Variants of a Minibinder for a PepSY Domain Protein

The target is a PepSY domain-containing protein from Microbulbifer.

Target sequence: MKPINKLILATIAATAIHPAIADEKPPPGAMALSTVLTKLEQQGFTPIVEVDLDKGRWKVEAYKGDQKHELEVDPNSAEILSDKPDS

Starting binder sequence: SLYILKVKILLEELKNAPPKILFQVLLNITRTLKKMPKKDRKSVFSEIRKILQEKRDNAKDGKEKRVIKRVLKVFDWYKYELEKEEDFDFEEQQ

The predicted pose of the binder on its target:
């Protein structure tokens, strides 16, 4: 736990926290990551080859068929916010 | 139980997995753990961490080590999420 451990401080000092710490934690109340990834598999995105959290969104690299996709996924809803085929 | 055997097989897959499939194998283990009682998961979490830490320490280069560090972070997220789930749902064989 960091000394800045309350959500109250995050809104005020977010500039200092966002680049380093927010990228490593999903938002409060987020769907379990395993559930998010399972929903992506159900949509045909498999195998999963990379998972990262960036600016409050899951960044996922996964194949759909023979094509690798770079996905941005909402951690609360599992909605695909961006889907870019990797050329 | 049946899940204990499945987990043992998946742990061997994790031990032998190249870095590019670690995320997928870890996901498969996590889904199997969700079907097990919470009391049976703790030793599996310990074994997963041990395997991943050994892979990290034996990584051939910095790129491979970075991938395994990311896998470890994802594992910590899975563990945290599973530990926060209510026990009675899993005791009823979800």

Every structure and every outcome described here comes from a computer model's prediction; no binding has been tested in the laboratory.

The first variant places histidine in place of Tyr78, on helix 4 of the binder. How does this mutation compare with the parent sequence, which here is the starting design?

Prediction: the mutation is computed to be highly favorable, and His78 joins the parent sequence. Both side chains pack against the target's Leu33 and Ser34, while the binder's Val74 loses its contact with Leu33. The contact list therefore does not account for the gain. One inference is that a smaller, more polar aromatic ring suits a spot with one greasy and one polar neighbor.

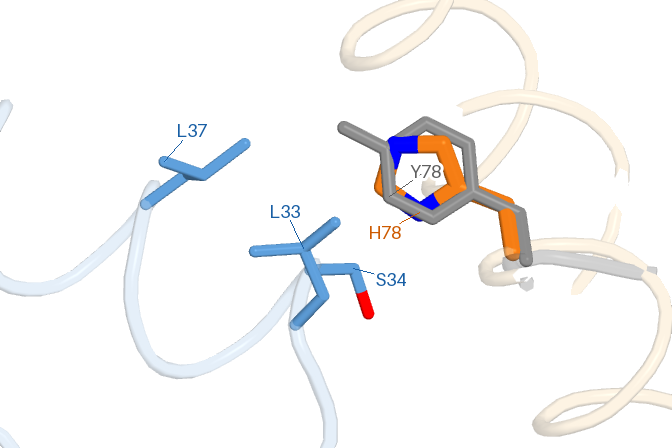
Histidine in place of Tyr78, with the old side chain gray, the new one orange, and the target's Leu33, Ser34 and Leu37 blue. Throughout, dashed lines are the polar contacts of just the one model drawn; the text follows the consensus of the predictions, so the two can differ.

Next, histidine in place of Leu27, on helix 2 of the binder. Does a polar ring serve here?

Prediction: this is computed to be strongly unfavorable, and Leu27 stays. The leucine packs on the target's Ser34 and Leu37. His27 touches these plus Thr38 and Ile48, and hydrogen-bonds to Glu41, yet the binder shifts in its pose. Arg31 loses its hydrogen bond to Thr38, Arg70 its packing on Asp52, and Trp77 its packing on Leu33. Probably a polar ring is a poor replacement for a greasy side chain beside Leu37, and the new contacts do not make up for those lost.

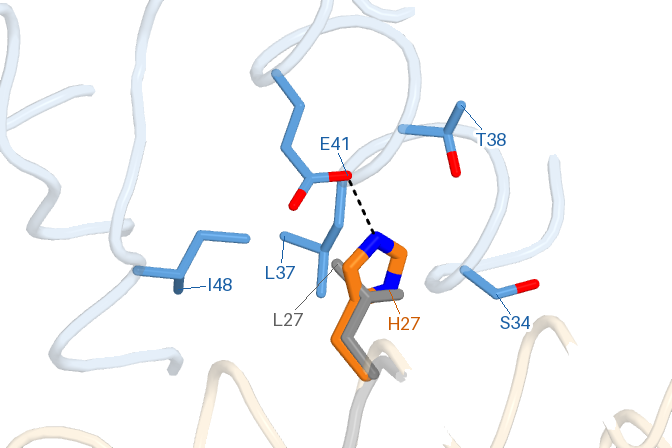
Histidine in place of Leu27, with the target's Ser34, Leu37, Thr38, Glu41 and Ile48.

What happens with glutamine in place of Glu86, near the end of helix 4, a mutation that removes a negative charge?

Prediction: the mutation is computed to be neutral, about level with the parent sequence, which is kept unchanged. Glu86 packs on the target's Lys2, and Gln86 makes no steady contact with the target. Since losing that contact costs so little, it presumably contributes little to the predicted binding.

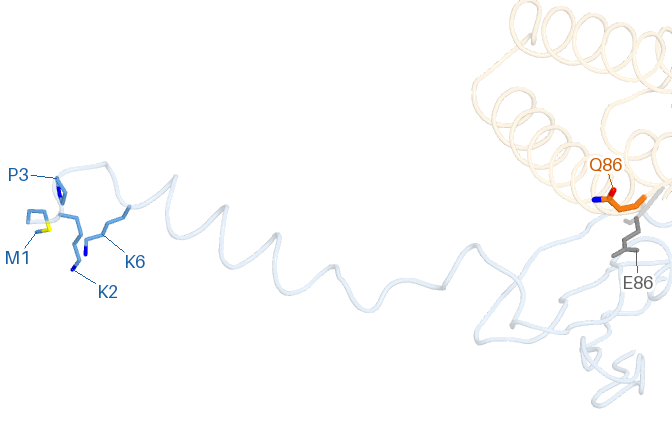
Glutamine in place of Glu86, with the target's Met1, Lys2, Pro3 and Lys6.

Now two mutations on helix 2 arrive together: phenylalanine in place of Leu27 and alanine in place of Arg31. Can a larger greasy residue work alongside a shortened neighbor?

Prediction: the pair is computed to be strongly unfavorable, and neither mutation is kept. Phe27 still packs on the target's Leu37 and adds Thr38 and Ile48, but leaves Ser34. Ala31 has none of Arg31's contacts, which are a hydrogen bond to Thr38 and a salt bridge with Glu41. Gln24 also loses its hydrogen bond to Glu41. The lost polar and charged contacts may weigh heavily, though the variant cannot say which mutation does the harm.

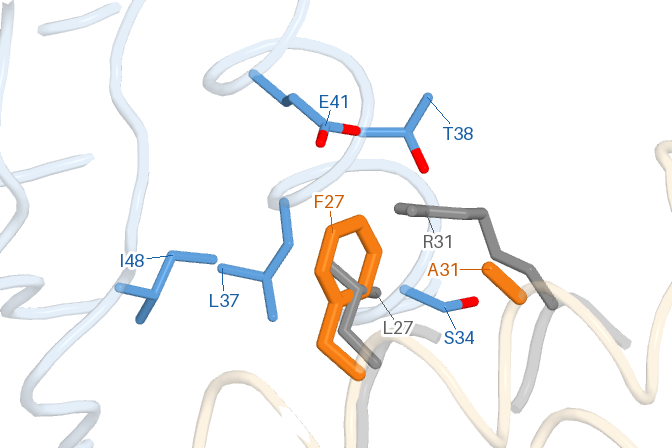
Phenylalanine in place of Leu27 and alanine in place of Arg31, with the target's Ser34, Leu37, Thr38, Glu41 and Ile48.

Consider valine in place of Thr30, on helix 2 at the rim of the contact area. The two side chains are similar in size, but valine lacks the hydroxyl. Does that matter?

Prediction: the change is computed to be unfavorable, so Thr30 remains. Either residue only grazes the target's Ser34. Elsewhere contacts are even gained, with Arg31 packing on Thr38 and Lys73 on Glu24. Nothing in the contacts explains the decline.

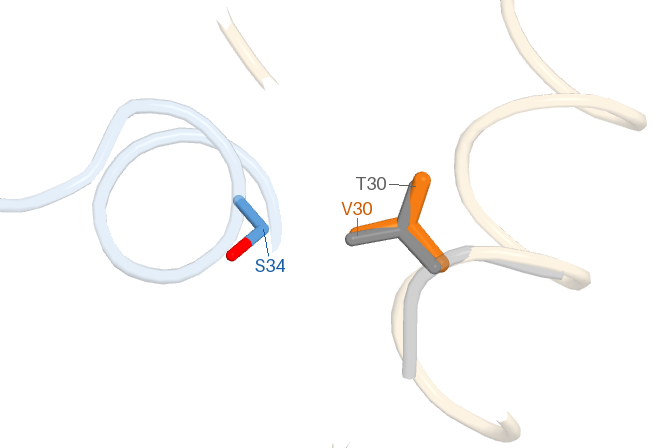
Valine in place of Thr30, with the target's Ser34.

The next variant combines arginine in place of Gln24, on helix 2, with asparagine in place of His78, on helix 4. How does the pair fare?

Prediction: together they are computed to be strongly unfavorable, and the parent sequence stands. In the parent, Gln24 hydrogen-bonds to the target's Glu41 and to the backbone of Ile48 and packs on Pro47, while His78 packs on Leu33 and Ser34. For the variant, the model does not settle on a trustworthy binding arrangement, so the new contacts cannot be read, nor can the blame be divided between the two.

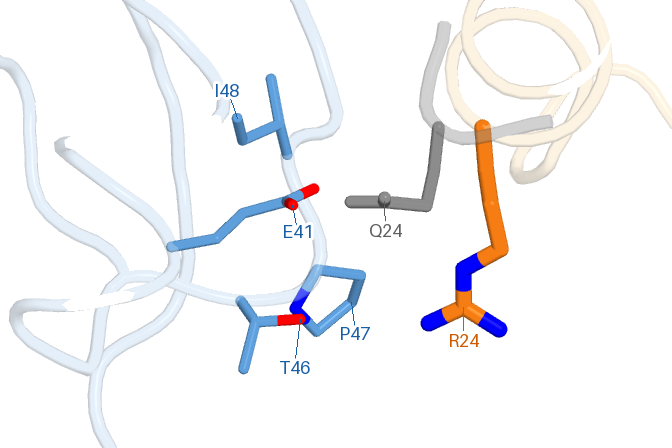
Arginine in place of Gln24, with the target's Glu41, Thr46, Pro47 and Ile48.

Arginine in place of Lys73, on helix 4, keeps the positive charge on a bulkier side chain. Is it an even trade?

Prediction: the mutation is computed to be strongly unfavorable, and Lys73 is retained. This is surprising from the contacts alone: Lys73 makes only slight contact with the target's Glu24, whereas Arg73 forms a salt bridge with it. The contacts leave the result unexplained, and they show that an added salt bridge does not guarantee a better prediction.

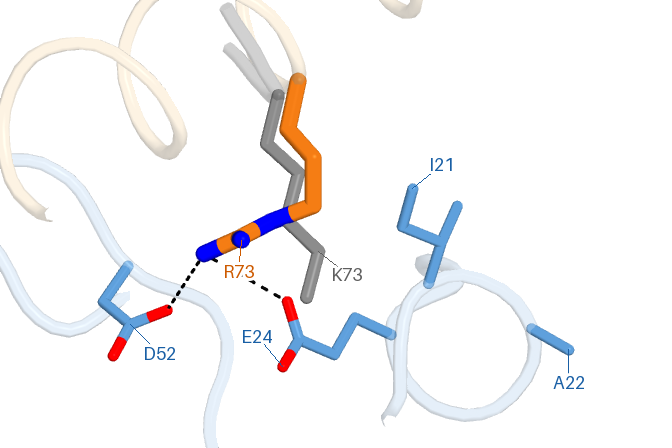
Arginine in place of Lys73, with the target's Ile21, Ala22, Glu24 and Asp52.

At the same position, methionine in place of Lys73 gives up the charge for a greasy, flexible chain. What does that do?

Prediction: this too is computed to be unfavorable, though less severely than arginine, and Lys73 stays. Met73 packs on the target's Glu24 more firmly than the lysine does. A plausible reason for the loss is that an uncharged side chain gives an acidic residue no charge partner.

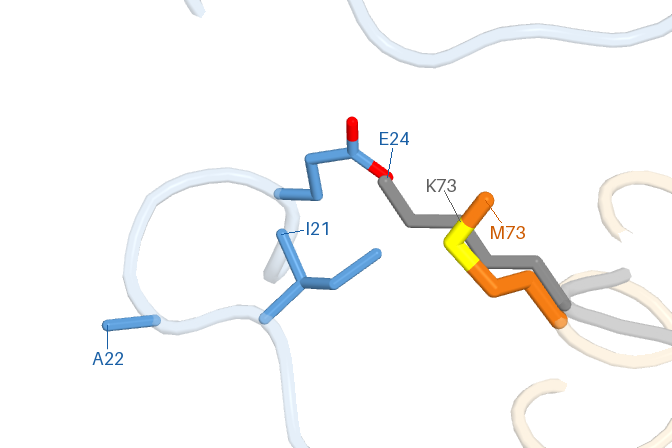
Methionine in place of Lys73, with the target's Ile21, Ala22 and Glu24.

Asparagine in place of His78 is now tried alone on helix 4. Does a small polar side chain without a ring suffice?

Prediction: the mutation is computed to be strongly unfavorable, and His78 is kept. The histidine packs on the target's Leu33 and Ser34; Asn78 makes only light contact with both, and the pose shifts. Val74 gains packing on Leu33, without rescuing the design. The likely lesson is that asparagine, lacking the ring, fills this spot too poorly.

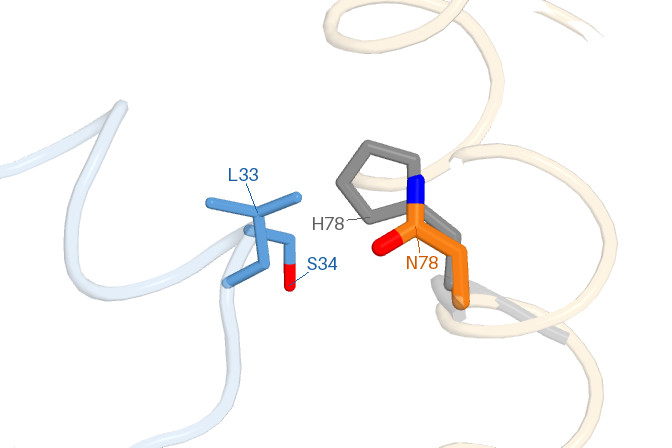
Asparagine in place of His78, with the target's Leu33 and Ser34.

Two helix 4 mutations come next: threonine in place of His78 and aspartate in place of Glu81. Is the pair tolerated?

Prediction: the combination is computed to be strongly unfavorable, and both parent residues remain. His78 packs on the target's Leu33 and Ser34; Glu81 packs on Ala32 and Leu33 and hydrogen-bonds to the backbone of Leu33. The variant has no dependable predicted pose, so its contacts say nothing. Losing the ring at position 78 may contribute, but the pair does not separate the two effects.

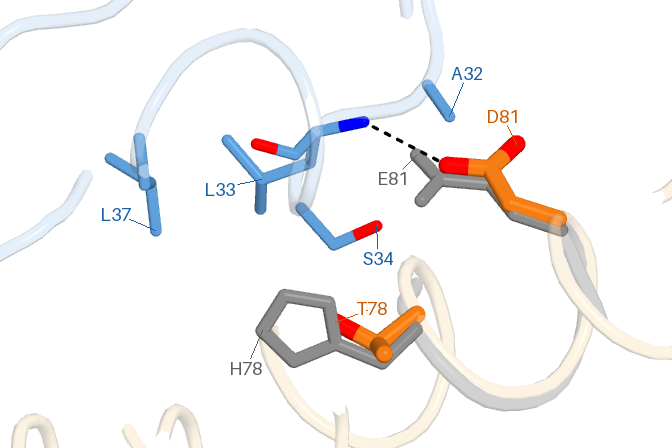
Threonine in place of His78 and aspartate in place of Glu81, with the target's Ala32, Leu33, Ser34 and Leu37.

On helix 2, histidine in place of Lys20 swaps a long charged chain for a compact ring. Which does the model prefer?

Prediction: the mutation is computed to be favorable, and His20 enters the parent sequence. Lys20 only brushes the target's Ile48 and Val49, while His20 packs on Val49. The ring probably makes a better partner for a greasy valine than a charged chain does.

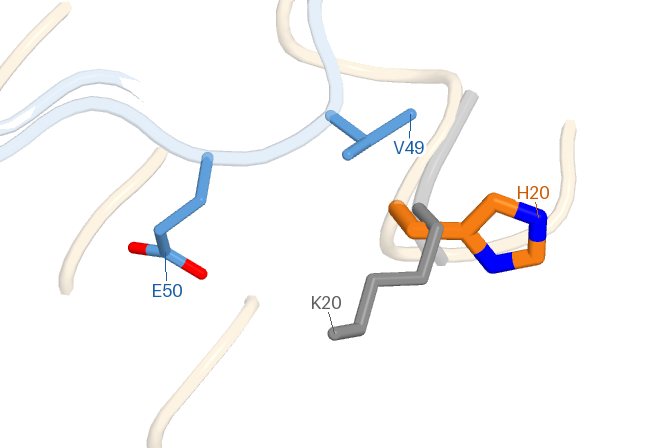
Histidine in place of Lys20, with the target's Val49 and Glu50.

What of tyrosine in place of Val74, a much larger side chain on helix 4?

Prediction: the change is computed to be strongly unfavorable, and Val74 stays. The valine packs on the target's Val51. With Tyr74 the model finds no reliable pose, so no new contacts can be described. The inference is one of size: the space beside Val51 seems to suit a small greasy residue.

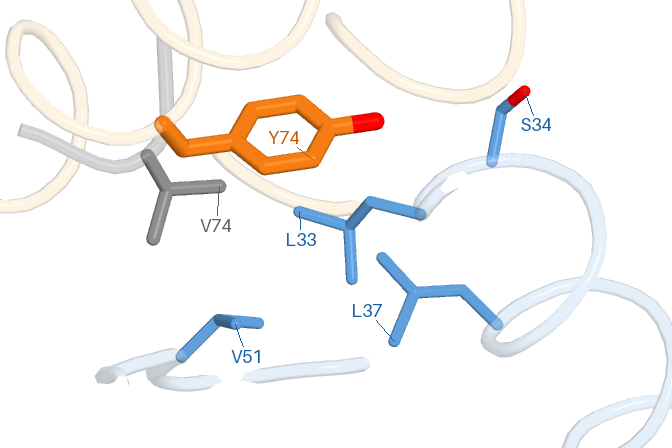
Tyrosine in place of Val74, with the target's Leu33, Ser34, Leu37 and Val51.

Another pair spans two helices: leucine in place of Arg31, on helix 2, and lysine in place of Arg70, on helix 4. One charge is removed and another is kept in a different form. What is the net effect?

Prediction: the pair is computed to be favorable, and both mutations are adopted. Leu31 just grazes the target's Ser34 and Thr38, giving up Arg31's hydrogen bond to Thr38 and salt bridge with Glu41. Lys70 keeps the packing and salt bridge with Glu50 and adds a salt bridge with Asp52. That second charge pairing may offset the loss at position 31, but the credit cannot be assigned to either mutation.

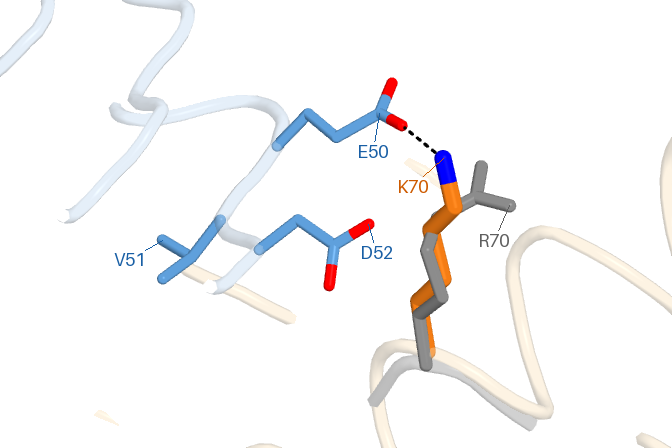
Lysine in place of Arg70, with the target's Glu50, Val51 and Asp52.

Helix 2 now receives leucine in place of Phe23 and glutamate in place of Gln24. Can a smaller greasy residue and an added negative charge be accommodated?

Prediction: together they are computed to be strongly unfavorable, and the parent sequence is unchanged. Phe23 packs on the target's Ile48, Val49, Glu50 and Val51; Leu23 reaches only Glu50 and Val51. Glu24 keeps the Pro47 packing and the hydrogen bond to the backbone of Ile48, but places a negative charge near Glu41, where Gln24 has a hydrogen bond. The pose shifts as well. Lost packing and charge repulsion are both plausible causes, and they are not separated.

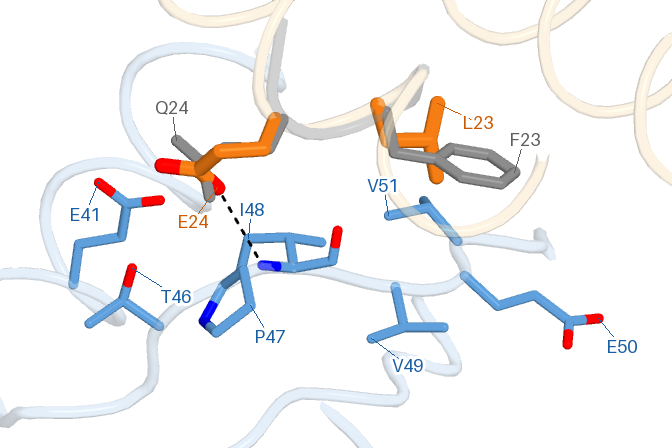
Leucine in place of Phe23 and glutamate in place of Gln24, with the target's Glu41, Thr46, Pro47, Ile48, Val49, Glu50 and Val51.

Suppose two positions return to their starting residues: lysine in place of His20, on helix 2, and arginine in place of Lys70, on helix 4. Does the design miss the newer side chains?

Prediction: the double reversal is computed to be unfavorable, and His20 and Lys70 are kept. His20 packs on the target's Val49 and hydrogen-bonds to its backbone, while Lys20 only skims Ile48 and Val49. Arg70 packs on Glu50 and Asp52 but keeps a salt bridge with Glu50 alone, where Lys70 has one with each. Fewer polar and charged contacts may explain the drop, with the share of each mutation unknown.

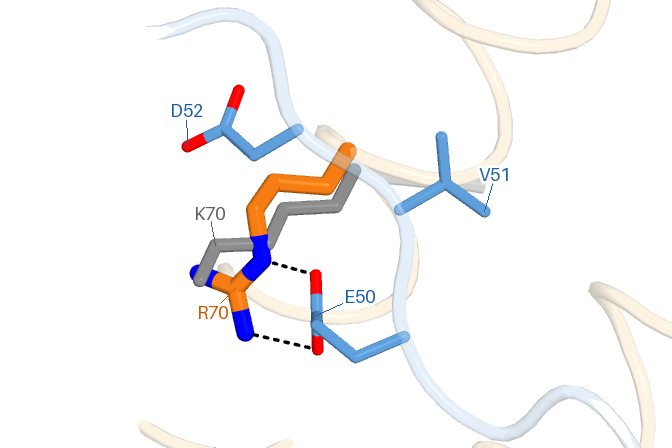
Arginine in place of Lys70, with the target's Glu50, Val51 and Asp52.

Finally, helix 4 takes arginine in place of Asp76 and aspartate in place of Glu81. One mutation reverses a charge; the other shortens an acidic side chain. Where does this leave the design?

Prediction: the pair is computed to be favorable, and both mutations are carried forward. Neither Asp76 nor Arg76 has a steady contact with the target. Asp81 keeps the packing on Ala32 and gains a hydrogen bond to the backbone of Leu33, while the binder's Lys34 loses one to Ser34. The new hydrogen bond may help, but the effect of Arg76 is not isolated.

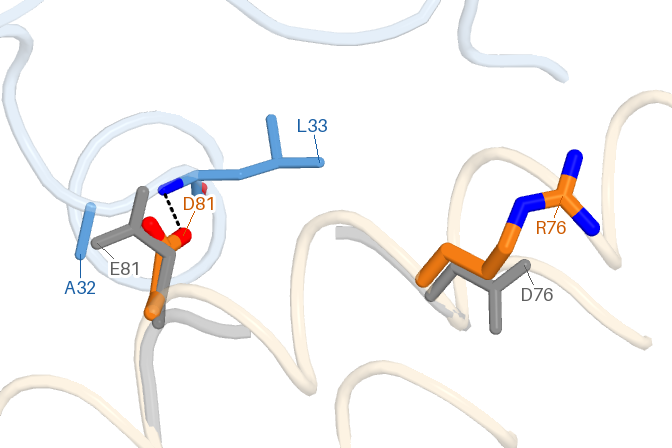
Aspartate in place of Glu81 and arginine in place of Asp76, with the target's Ala32 and Leu33.

The best design overall is this last variant, computed to be far more favorable than the starting design. It carries His20, Leu31, Lys70, Arg76, His78 and Asp81.

Final binder sequence: SLYILKVKILLEELKNAPPHILFQVLLNITLTLKKMPKKDRKSVFSEIRKILQEKRDNAKDGKEKRVIKKVLKVFRWHKYDLEKEEDFDFEEQQ

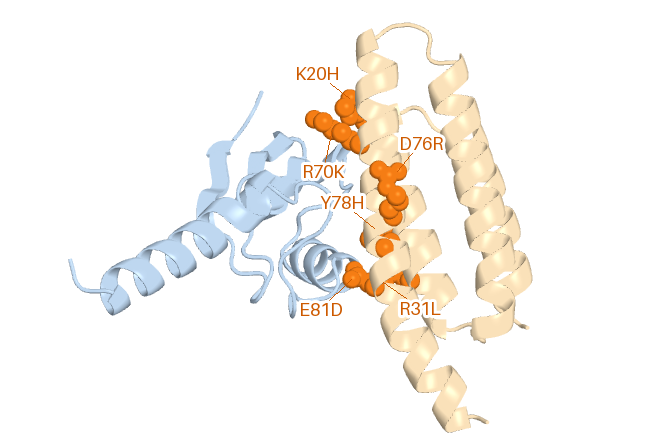
The whole final complex, with the target pale blue, the binder pale orange, and the side chains that differ from the start shown as orange spheres.

What does this target want from a binder? The predictions favor two helices that combine greasy packing with well-placed polar and positive groups. On helix 2, position 27 favors leucine beside Leu37: histidine fails alone, and phenylalanine fails in company with a second mutation. Phe23 covers the stretch from Ile48 to Val51, and Gln24 pairs with Glu41 and the backbone of Ile48. Both are worth keeping, although each was changed only alongside another mutation. Histidine is preferred to lysine at position 20, next to Val49.

On helix 4, position 78 wants a histidine: tyrosine and asparagine are each predicted to be much worse, and threonine fails as part of a pair. Val74 should stay small and greasy. Lysine suits position 73 better than arginine or methionine, and in the final model it forms a salt bridge with Asp52. Lysine also looks good at position 70, facing Glu50 and Asp52, though it was never tested alone. Aspartate at position 81 is promising with the same caution. Trp77 packs widely, on Glu24, Leu33, Asp52, Leu53 and Trp58, but was never varied, so its importance is only inferred.

The predictions advise against bulk at position 74, a ringless side chain at position 78, and a polar one at position 27. Negative charge near Glu41 is a reasonable thing to avoid, though not proven alone. Arg31 seems dispensable when leucine replaces it alongside Lys70, despite its lost salt bridge. Counting contacts, then, is not enough: arginine at position 73 gains a salt bridge and is still predicted to be far worse.